# Reading an antibody interface on a Rad60/SUMO-like domain

The surface this antibody Fv covers takes in the N-terminal tail, a stretch of strand, the following loop and one side of a helix. It belongs to a Rad60/SUMO-like domain-containing protein from Paramecium, of which the sequence may be one domain.

Target: MSIKEIPIILVCKQKEKTYNVQVNIESSIEDLIIELHPLLQPGNQQQIVLHFGNMILNSKKQFKDYNIVKGSIIDIIIYTHGGIFLN

Starting design: VH: QVQLQQSGPGLVKPSQTLSLTCGISGDSVSSTRSLWNWLRQSPSRGLEWLGRTSYQSSWSNDYAVSMKSRITINPDTSRNQFSLQLNSVTPEDTAVYYCARREVIVIPTEDRDPTVWGRGTLVTVSS VL: QSVLTQPPSASGTPGQRVTISCSGSSSNIGDNTVNWYQQVPGKPPKLLIYYNNYRASGVSDRFSGSKSGTSASLAISGLQSEDEADYYCEALDDSLNGYVFGGGTKLTVL

This is the structural model for those sequences.
């Protein structure tokens, strides 16, 4: 199959938001995170990370590198990096 | 905003190759977030998707099954455009041809434009 | 022969509500999202609804979309004379490996 768009479900429990999203399986995880940024508006010390089950999705990999199929549920986790300066 | 500027001849003789180009402003043909499509519309067959080109980790082309044997879509990064070549045309290939941009990732929200069309080019295949 | 089936025409009077159906199969509408386009004569199709029920930029809230099973519907409330146009549904088809369209519905405002 050469057309590779799939609908998936993104859930951010922290923000109580659910997104029904279409992705191309050859897209990078980073590209989806970029598209989520204006929607979730993380703070300066926060980072959006995607989880599929117990796996953290590597931002430099593609959706096709995982077993993500139509209807897969992906968790959006917003991590807060510490405000502690050690420099 | 993304804008598409189509060009190419409006008359092609049977058995020849139909060639069209689509210039892009407001985006890059090599953007990982864009799919560059060709479509056509005729009274007898209505709207038809012909194929697309896109860049993710490499260039890839996807063609409608009905068109695979005759179609080529090529990006041109130096001119920021993409082309359609359709070989061995017949009068059945007479149509208005459109280029279009689609978003690779669609997160639906109100007031978003995930698909932008060019103005169209009438191509008549006739002796 | 279009892959998605639409009625060839629809009509209504100003102020009324009109619906346009789009019938497909499990390989297209059943598993994939639906887009709707409006086309006035002499112009390209304009995206109206995408991802089943989201309005594209600048589209009036009089337009709404829905999807159930292998069918989709476009609804136009408060019908106006400028709504007179052709309307097309579209979805990805997994078995044909590409986007497929309905045959179009010509809407007449009486």
């Amino acid at each position: 199959m050469s057309i590779k768009e799939i609908p998936i479900i993104l859930v951010c429990k922290q923000k109580e938001k659910t997104y029904n999203v279409q992705v191309n399986i050859e897209s990078s995880i980073e590209d989806l995170i970029i598209e989520l940024h204006p929607l979730l508006q993380p703070g300066n010390q926060q980072q959006i990370v995607l989880h599929f089950g117990n796996m953290i999705l590597n931002s430099k990999k593609q959706f096709k590198d995982y077993n993500i199929v139509k209807g897969s549920i992906i968790d959006i986790i917003i991590y807060t990096h510490g405000g502690i300066f050690l420099n | 905003q993304v804008q598409l500027q189509q060009s190419g001849p409006g008359l092609v003789k049977p058995s020849q190759t139909l060639s069209l180009t689509c210039g892009i402003s407001g985006d890059s043909v090599s953007s990982t977030r864009s799919l560059w499509n060709w479509l056509r519309q005729s009274p007898s067959r209505g709207l038809e998707w012909l194929g697309r080109t896109s860049y993710q980790s490499s260039w890839s082309n996807d063609y409608a099954v009905s068109m695979k044997s005759r179609i080529t879509i090529n990006p041109d990064t130096s001119r920021n455009q993409f082309s359609l070549q359709l070989n061995s045309v017949t009068p059945e290939d007479t149509a208005v041809y459109y280029c279009a941009r689609r978003e690779v990732i669609v997160i639906p929200t109100e007031d978003r434009d995930p698909t932008v069309w060019g103005r169209g080019t009438l191509v008549t295949v006739s002796s | 022969q279009s892959v998605l089936t639409q009625p060839p025409s629809a009509s209504g009077t100003p102020g009324q509500r009109v619906t346009i159906s789009c019938s497909g199969s499990s390989s297209n509408i059943g598993d994939n999202t639906v887009n709707w386009y409006q086309q006035v004569p002499g112009k390209p199709p304009k995206l109206l609804i995408y991802y089943n029920n989201y309005r594209a930029s600048g589209v009036s809230d009089r337009f709404s979309g829905s999807k159930s099973g292998t069918s989709a519907s476009l609804a136009i409330s408060g019908l106006q004379s400028e709504d007179e146009a052709d309307y097309y549904c579209e979805a990805l088809d997994d078995s044909l490996n590409g986007y497929v369209f309905g045959g179009g519905t010509k809407l007449t405002v009486l």

All structures and binding effects here are inferred by computation, not observed. Numbering is sequential along each chain, and binder residues are marked VH or VL. Each trial modifies the working design, the best found so far.

## Trial 1: VL D31E

Q: VL Asp31, in CDR-L1, grazes target Pro7 and Lys70. What does a longer acid do?

A: D31E is predicted to be neutral and is not kept. Glutamate grazes the same residues, so the extra reach appears to add little.

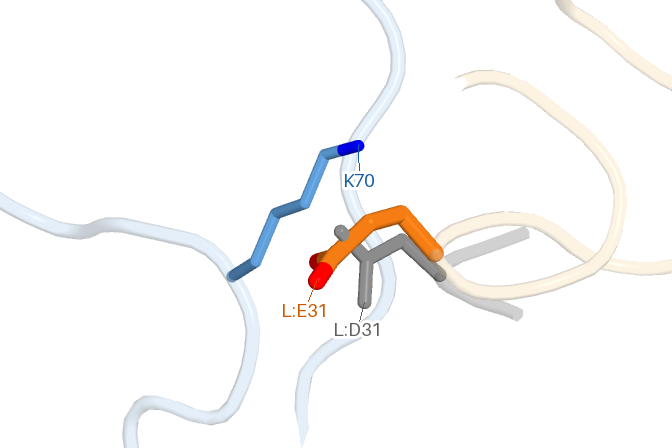
VL D31E beside target Lys70, with the old side chain gray, the new one orange and target residues blue. Each close-up shows one of several predicted models, with close polar atoms joined by dashes; only those that persist from model to model count as bonds in the text.

## Trial 2: VH R52V/I105Q

Q: VH Arg52 forms a salt bridge with target Glu5, while VH Ile105, in CDR-H3, packs against target Val23, Ser27, Asp31, Leu32 and Glu35. How do valine and glutamine fare?

A: The pair gives a large predicted loss. Val52 has no steady contact. Gln105 stays against Val23 and Leu32 and hydrogen-bonds to Ser27 and the Leu32 backbone, while VH Pro108 leaves target Asn20. The missing bridge, a polar group in a partly hydrophobic site, or both could be responsible.

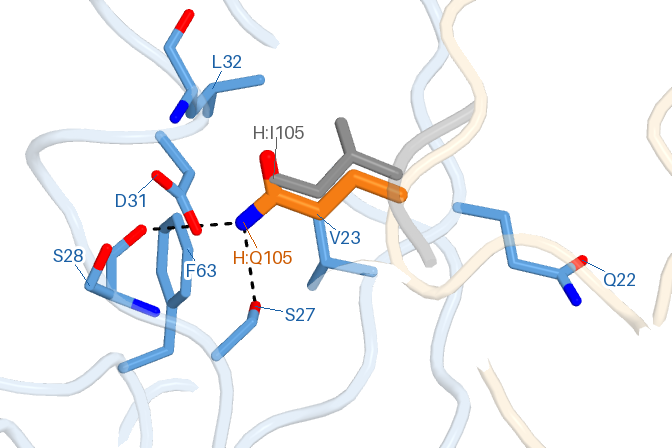
VH I105Q among target Val23, Ser27, Asp31 and Leu32.

## Trial 3: VH Q56Y, VL G98L

Q: VH Gln56, in CDR-H2, rests on target Glu26, and VL Gly98, in CDR-L3, brushes target Ile3. What follows from enlarging both?

A: The modelled interface deteriorates. Tyr56 lies against target Asn24, Glu26 and Ser27 and hydrogen-bonds to Asn24, while Leu98 only brushes Ile3. VH Asp62 loses its contact with Ile3. The added bulk may disturb the fit, but neither substitution can be singled out.

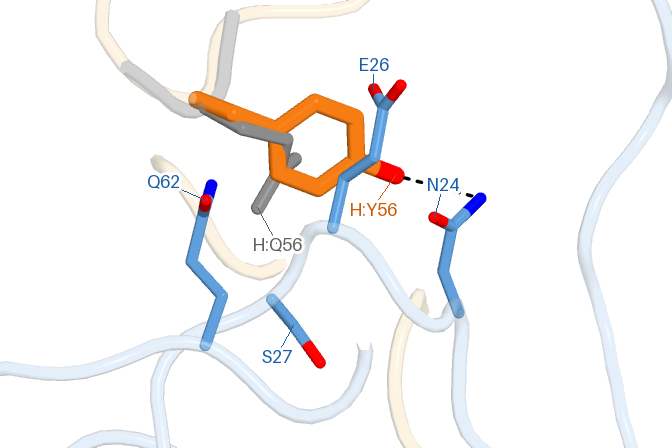
VH Q56Y near target Asn24, Glu26 and Ser27.

## Trial 4: VH I105T/V106L

Q: VH Ile105 sits between the target's strand and helix, and VH Val106 pairs backbone to backbone with target Gln22. What if the first shrinks and the second grows?

A: The result is a much poorer predicted binder. Leu106 preserves the backbone bond, but Thr105 retains only Leu32 and Glu35, and VH Thr32 loses its hydrogen bond to target Asp31. Reduced packing at 105 is a plausible cause, though it is not tested alone.

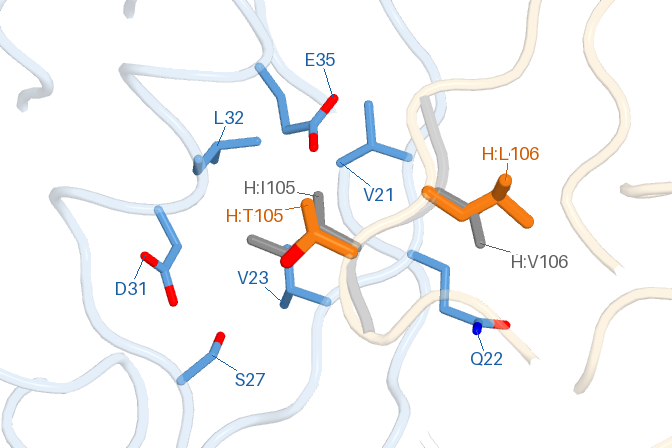
VH I105T/V106L with target Gln22, Val23, Leu32 and Glu35.

## Trial 5: VH S60A/I107K

Q: VH Ser60 skims target Glu26. VH Ile107 nestles among target Tyr19, Val21, Leu32, Glu35, Leu36 and Leu39. What do alanine and lysine bring?

A: Together they are predicted to weaken binding greatly, and the complex cannot be modelled reliably. Burying a charge in that mostly hydrophobic patch is the likelier problem, though S60A may contribute.

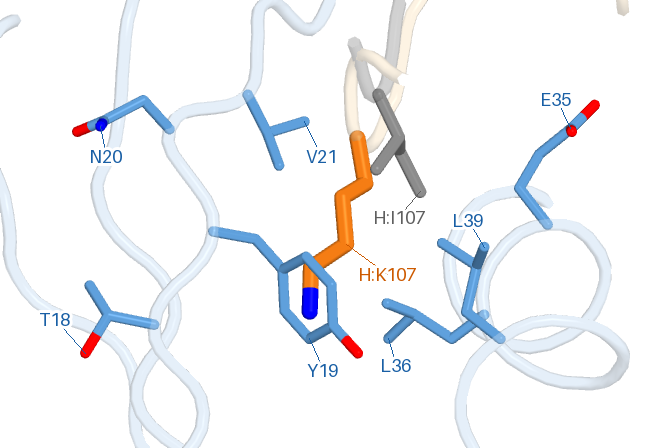
VH I107K, overlaid on the earlier pose, near target Tyr19, Val21, Leu36 and Leu39.

## Trial 6: VL Y99K

Q: VL Tyr99 makes only glancing contact with target Glu5 and Gln22. How does lysine do near that acid?

A: Y99K is predicted to be strongly deleterious, leaving the binder's placement uncertain. Such light contacts do not explain the result. The ring may support the antibody's own loops or the VH–VL junction.

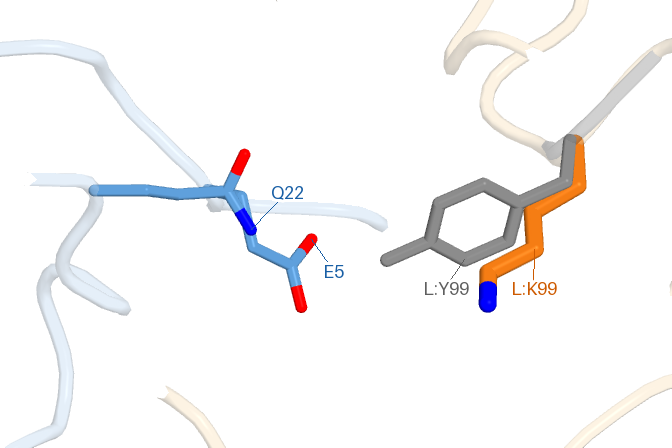
VL Y99K, overlaid on the earlier pose, with target Glu5 and Gln22.

## Trial 7: VH R33N

Q: VH Arg33, in CDR-H1, lies against target Asp31 and forms a salt bridge with target Glu35. Can a short, neutral amide stand in?

A: The predicted loss is large, and no dependable binding arrangement emerges. Asparagine probably lacks both the reach and the charge to engage this acidic side of the helix.

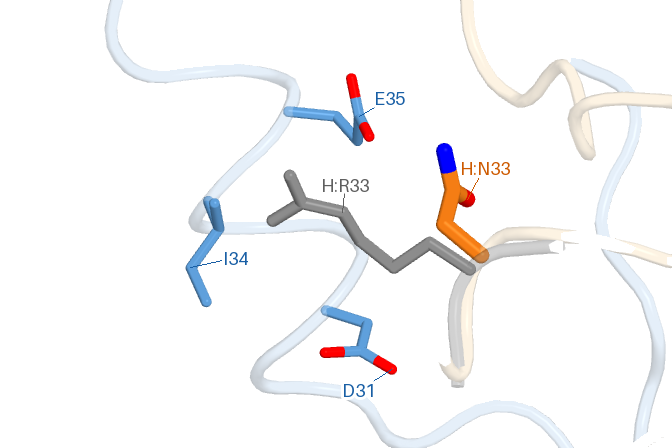
VH R33N, overlaid on the earlier pose, facing target Asp31, Ile34 and Glu35.

## Trial 8: VH Q56E

Q: VH Gln56 leans on target Glu26. What happens when its amide becomes an acid of similar shape?

A: The modelled interface deteriorates sharply. Glu56 rests on target Ser27 instead and comes close to target Asp31. Since the shape hardly changes, repulsion between like charges is the likely reason.

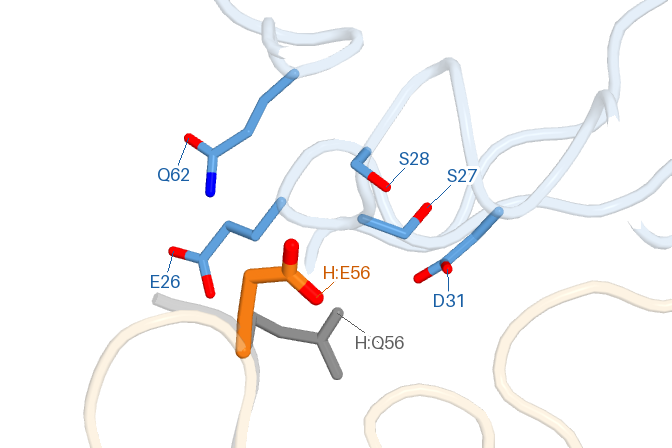
VH Q56E near target Glu26, Ser27 and Asp31.

## Trial 9: VH S57G/R112Q

Q: VH Ser57 brushes target Gln62, and VH Arg112, in CDR-H3, forms a salt bridge with target Glu35. What do glycine and glutamine change?

A: Predicted binding stays about level, and the pair is not kept. Neither new residue holds a steady contact. This bridge seems dispensable, perhaps because VH Arg33 already pairs with Glu35.

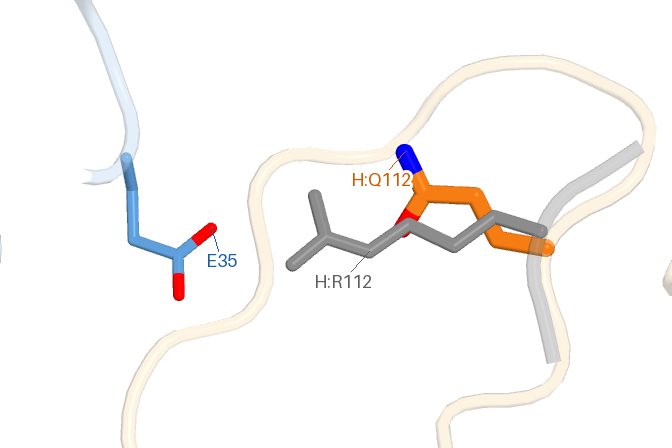
VH R112Q with target Glu35.

## Trial 10: VH V104N, VL D94K

Q: VH Val104 skims target Gln22, Val23, Asn24 and Ser27. VL Asp94 rests on target Met1 and forms a salt bridge with target Lys70. How do an amide and a charge reversal combine?

A: The combination is predicted to be neutral, so the working design stands. Asn104 hydrogen-bonds to Asn24 and Ser27, while Lys94 has no steady partner. Lys70 loses its bond to VL Asn32 but pairs with VL Asp31. Gains and losses may cancel.

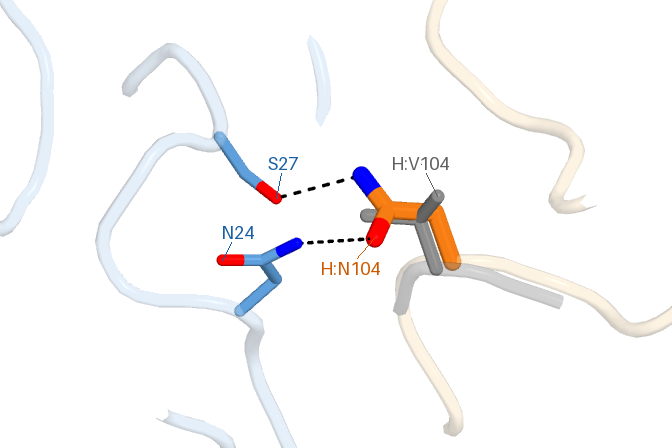
VH V104N beside target Asn24 and Ser27.

## Trial 11: VL Y51T

Q: VL Tyr51, in CDR-L2, covers target Asn20, Val21 and Gln22 and hydrogen-bonds to the Val21 backbone. How does a smaller hydroxyl-bearing residue compare?

A: Y51T is predicted to weaken binding. Threonine just reaches Asn20, and new contacts elsewhere, including VH Thr109 on target Leu39, do not appear to compensate. The ring's broad coverage of the strand probably matters.

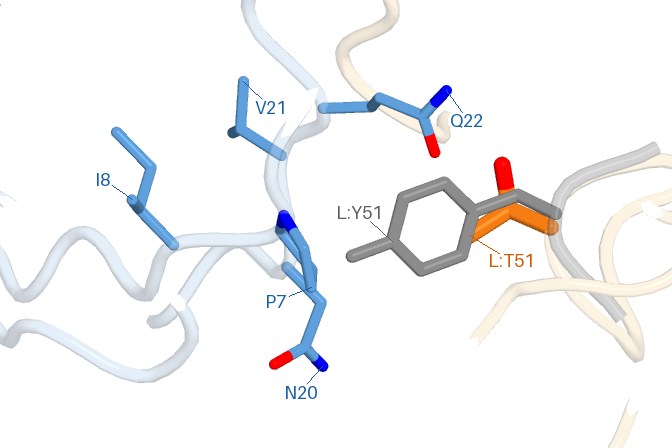
VL Y51T against target Asn20, Val21 and Gln22.

## Trial 12: VH R33K

Q: VH Arg33 engages both target Asp31 and Glu35. What does a different positive side chain do?

A: Lysine makes a poorer predicted binder, though the loss is smaller than with asparagine. It keeps the Glu35 bridge but not the packing on Asp31. Together, the two trials suggest that both charge and arginine's broad, flat tip contribute.

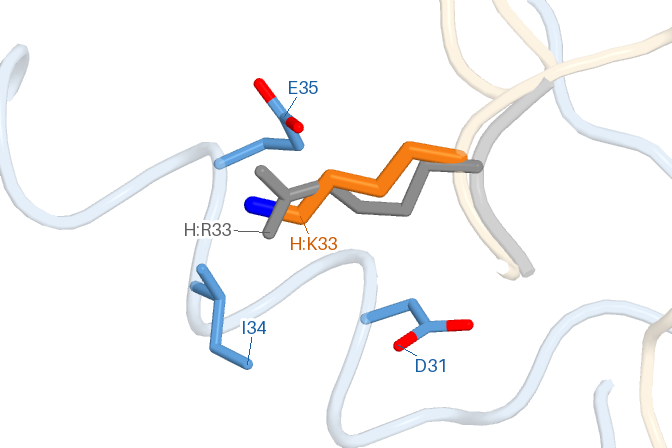
VH R33K facing target Asp31, Ile34 and Glu35.

## Trial 13: VH T115I, VL N97Q

Q: VH Thr115 has no steady target contact. VL Asn97 lies along target Met1, Ser2 and Ile3, hydrogen-bonding to the backbone of the latter two. What comes of isoleucine and a longer amide?

A: This pair brings a predicted loss. Ile115 also stays clear of the target, while Gln97 gives up the Ile3 backbone bond and the packing on Ser2. Asparagine's length may suit the tail better, although an indirect effect of T115I remains possible.

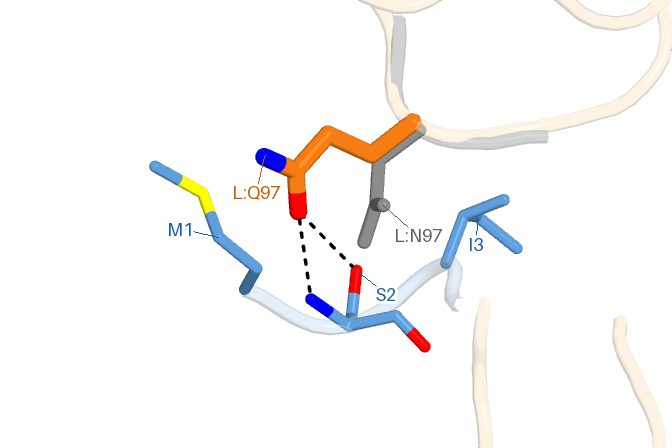
VL N97Q along target Met1, Ser2 and Ile3.

## Trial 14: VH L35Y/V104N

Q: VH Leu35, in CDR-H1, grazes target Glu5 and Asn24, and VH Val104 skims the stretch from target Gln22 to Ser27. What do tyrosine and asparagine do together?

A: The modelled interface improves, and this becomes the working design. Tyr35 packs against Asn24. Asn104 also contacts Asn24, pairs with its backbone and hydrogen-bonds to Ser27. VH Arg52 loses its Glu5 bridge and VL Asn32 its Lys70 bond. A closer polar fit around Asn24 may outweigh these losses, but neither substitution is tested alone.

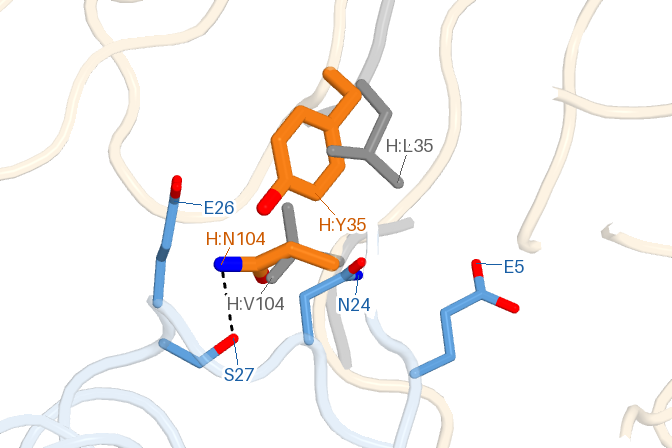
VH L35Y/V104N around target Asn24, Glu26 and Ser27.

## Trial 15: VH S60R

Q: VH Ser60, in CDR-H2, is only just in reach of target Glu26. What does arginine do here?

A: S60R is predicted to strengthen binding and joins the working design. Arg60 forms a salt bridge with Glu26, packs against it and target Met1, and hydrogen-bonds to the backbone of target Ser2. Its length and charge seem to let it engage loop and tail at once.

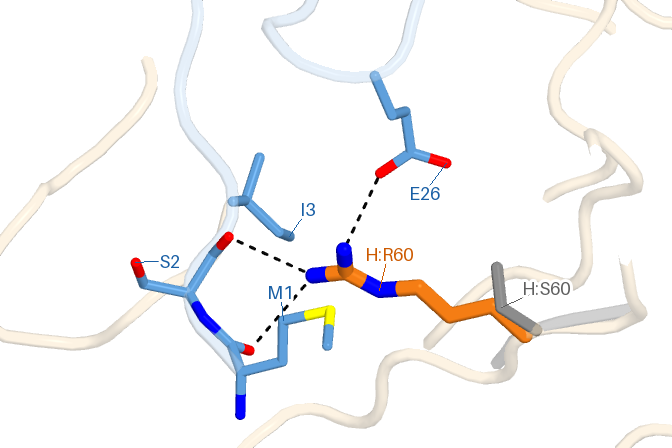
VH S60R with target Met1, Ser2, Ile3 and Glu26.

## Trial 16: VH I107R/P108S

Q: VH Ile107 now contacts target Tyr19, Val21, Glu35, Leu36 and Leu39, while VH Pro108 brushes target Asn20. How do arginine and serine fare?

A: A large predicted loss follows, with no trustworthy model of the complex. As with lysine, a charge probably suits this hydrophobic patch poorly, despite the nearby Glu35. Removing proline may also loosen CDR-H3.

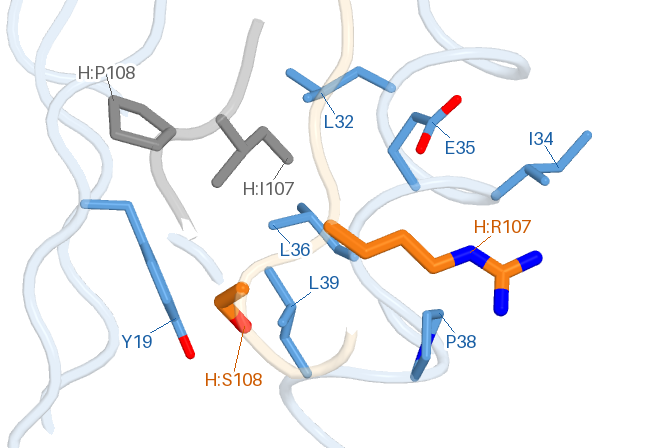
VH I107R/P108S, overlaid on the earlier pose, near target Tyr19, Glu35, Leu36 and Leu39.

## Trial 17: VH E110K, VL T33S

Q: VH Glu110, in CDR-H3, has no steady target partner, and VL Thr33 hydrogen-bonds to target Gln22. What follows from reversing the charge and trimming the threonine?

A: The pair is predicted to be beneficial, and both enter the working design. Lys110 forms a salt bridge with target Glu35, and Ser33 keeps the Gln22 bond. VH Tyr35 and Arg52 now engage target Glu26, and VL Asp31 pairs with target Lys70, though VH Ile107 leaves target Tyr19. Replacing an acid with a base near the acidic helix plausibly helps, but serine's share is unknown.

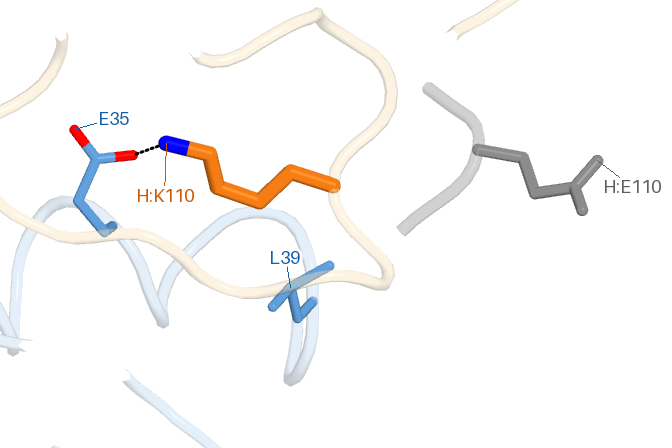
VH E110K near target Glu35 and Leu39, with the old binder overlaid on the new pose.

## Trial 18: VH N104D, VL Y54F

Q: VH Asn104 pairs with the backbone of target Asn24 and hydrogen-bonds to target Ser27, while VL Tyr54 grazes target Asn20. What do aspartate and phenylalanine change?

A: The substitutions are predicted to weaken binding. Asp104 hydrogen-bonds to Asn24 and Ser27, but loses the backbone pairing and sits near target Asp31. Phe54 has no steady contact, and VH Tyr35 and Arg52 lose their bonds to target Glu26. Charge repulsion is a likely contributor, though Y54F is not separated from it.

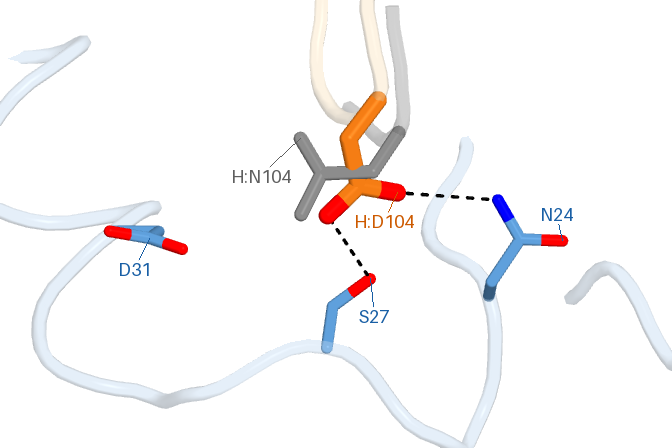
VH N104D near target Asn24, Ser27 and Asp31.

## The resulting design

The best design comes from trial 17 and carries VH L35Y/S60R/V104N/E110K and VL T33S. It is a far better predicted binder than the starting design, with a confidently modelled interface.

Final design: VH: QVQLQQSGPGLVKPSQTLSLTCGISGDSVSSTRSYWNWLRQSPSRGLEWLGRTSYQSSWRNDYAVSMKSRITINPDTSRNQFSLQLNSVTPEDTAVYYCARRENIVIPTKDRDPTVWGRGTLVTVSS VL: QSVLTQPPSASGTPGQRVTISCSGSSSNIGDNSVNWYQQVPGKPPKLLIYYNNYRASGVSDRFSGSKSGTSASLAISGLQSEDEADYYCEALDDSLNGYVFGGGTKLTVL

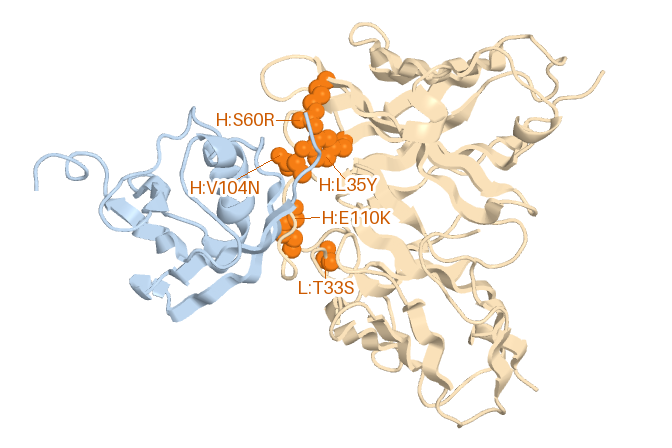
The whole final complex, with the target pale blue, the binder pale orange and the side chains that differ from the start as orange spheres.

## What this target wants from a binder

The predictions favor a hydrophobic center ringed by polar and positive side chains. VH Ile105 and Ile107 fill the space between strand and helix, against target Val21, Val23, Leu32 and Leu39. Every variant with a polar or charged residue at either position is a much poorer predicted binder, although each carries a second substitution.

Along the strand, the models favor backbone pairing from VH 104 and 106, a neutral amide at VH 104, and tyrosine at VH 35 and VL 51. VL Asn97 suits the N-terminal tail, and VL Tyr99 is worth retaining despite its light initial contacts.

Around the target's acids, the predictions favor arginine at VH 33 for Asp31 and Glu35, arginine at VH 60 for Glu26, and probably lysine at VH 110, while the bridge from VH Arg112 appears less important. They argue against acids at VH 56 or 104, close to target Asp31, and against placing positive charge in the hydrophobic center.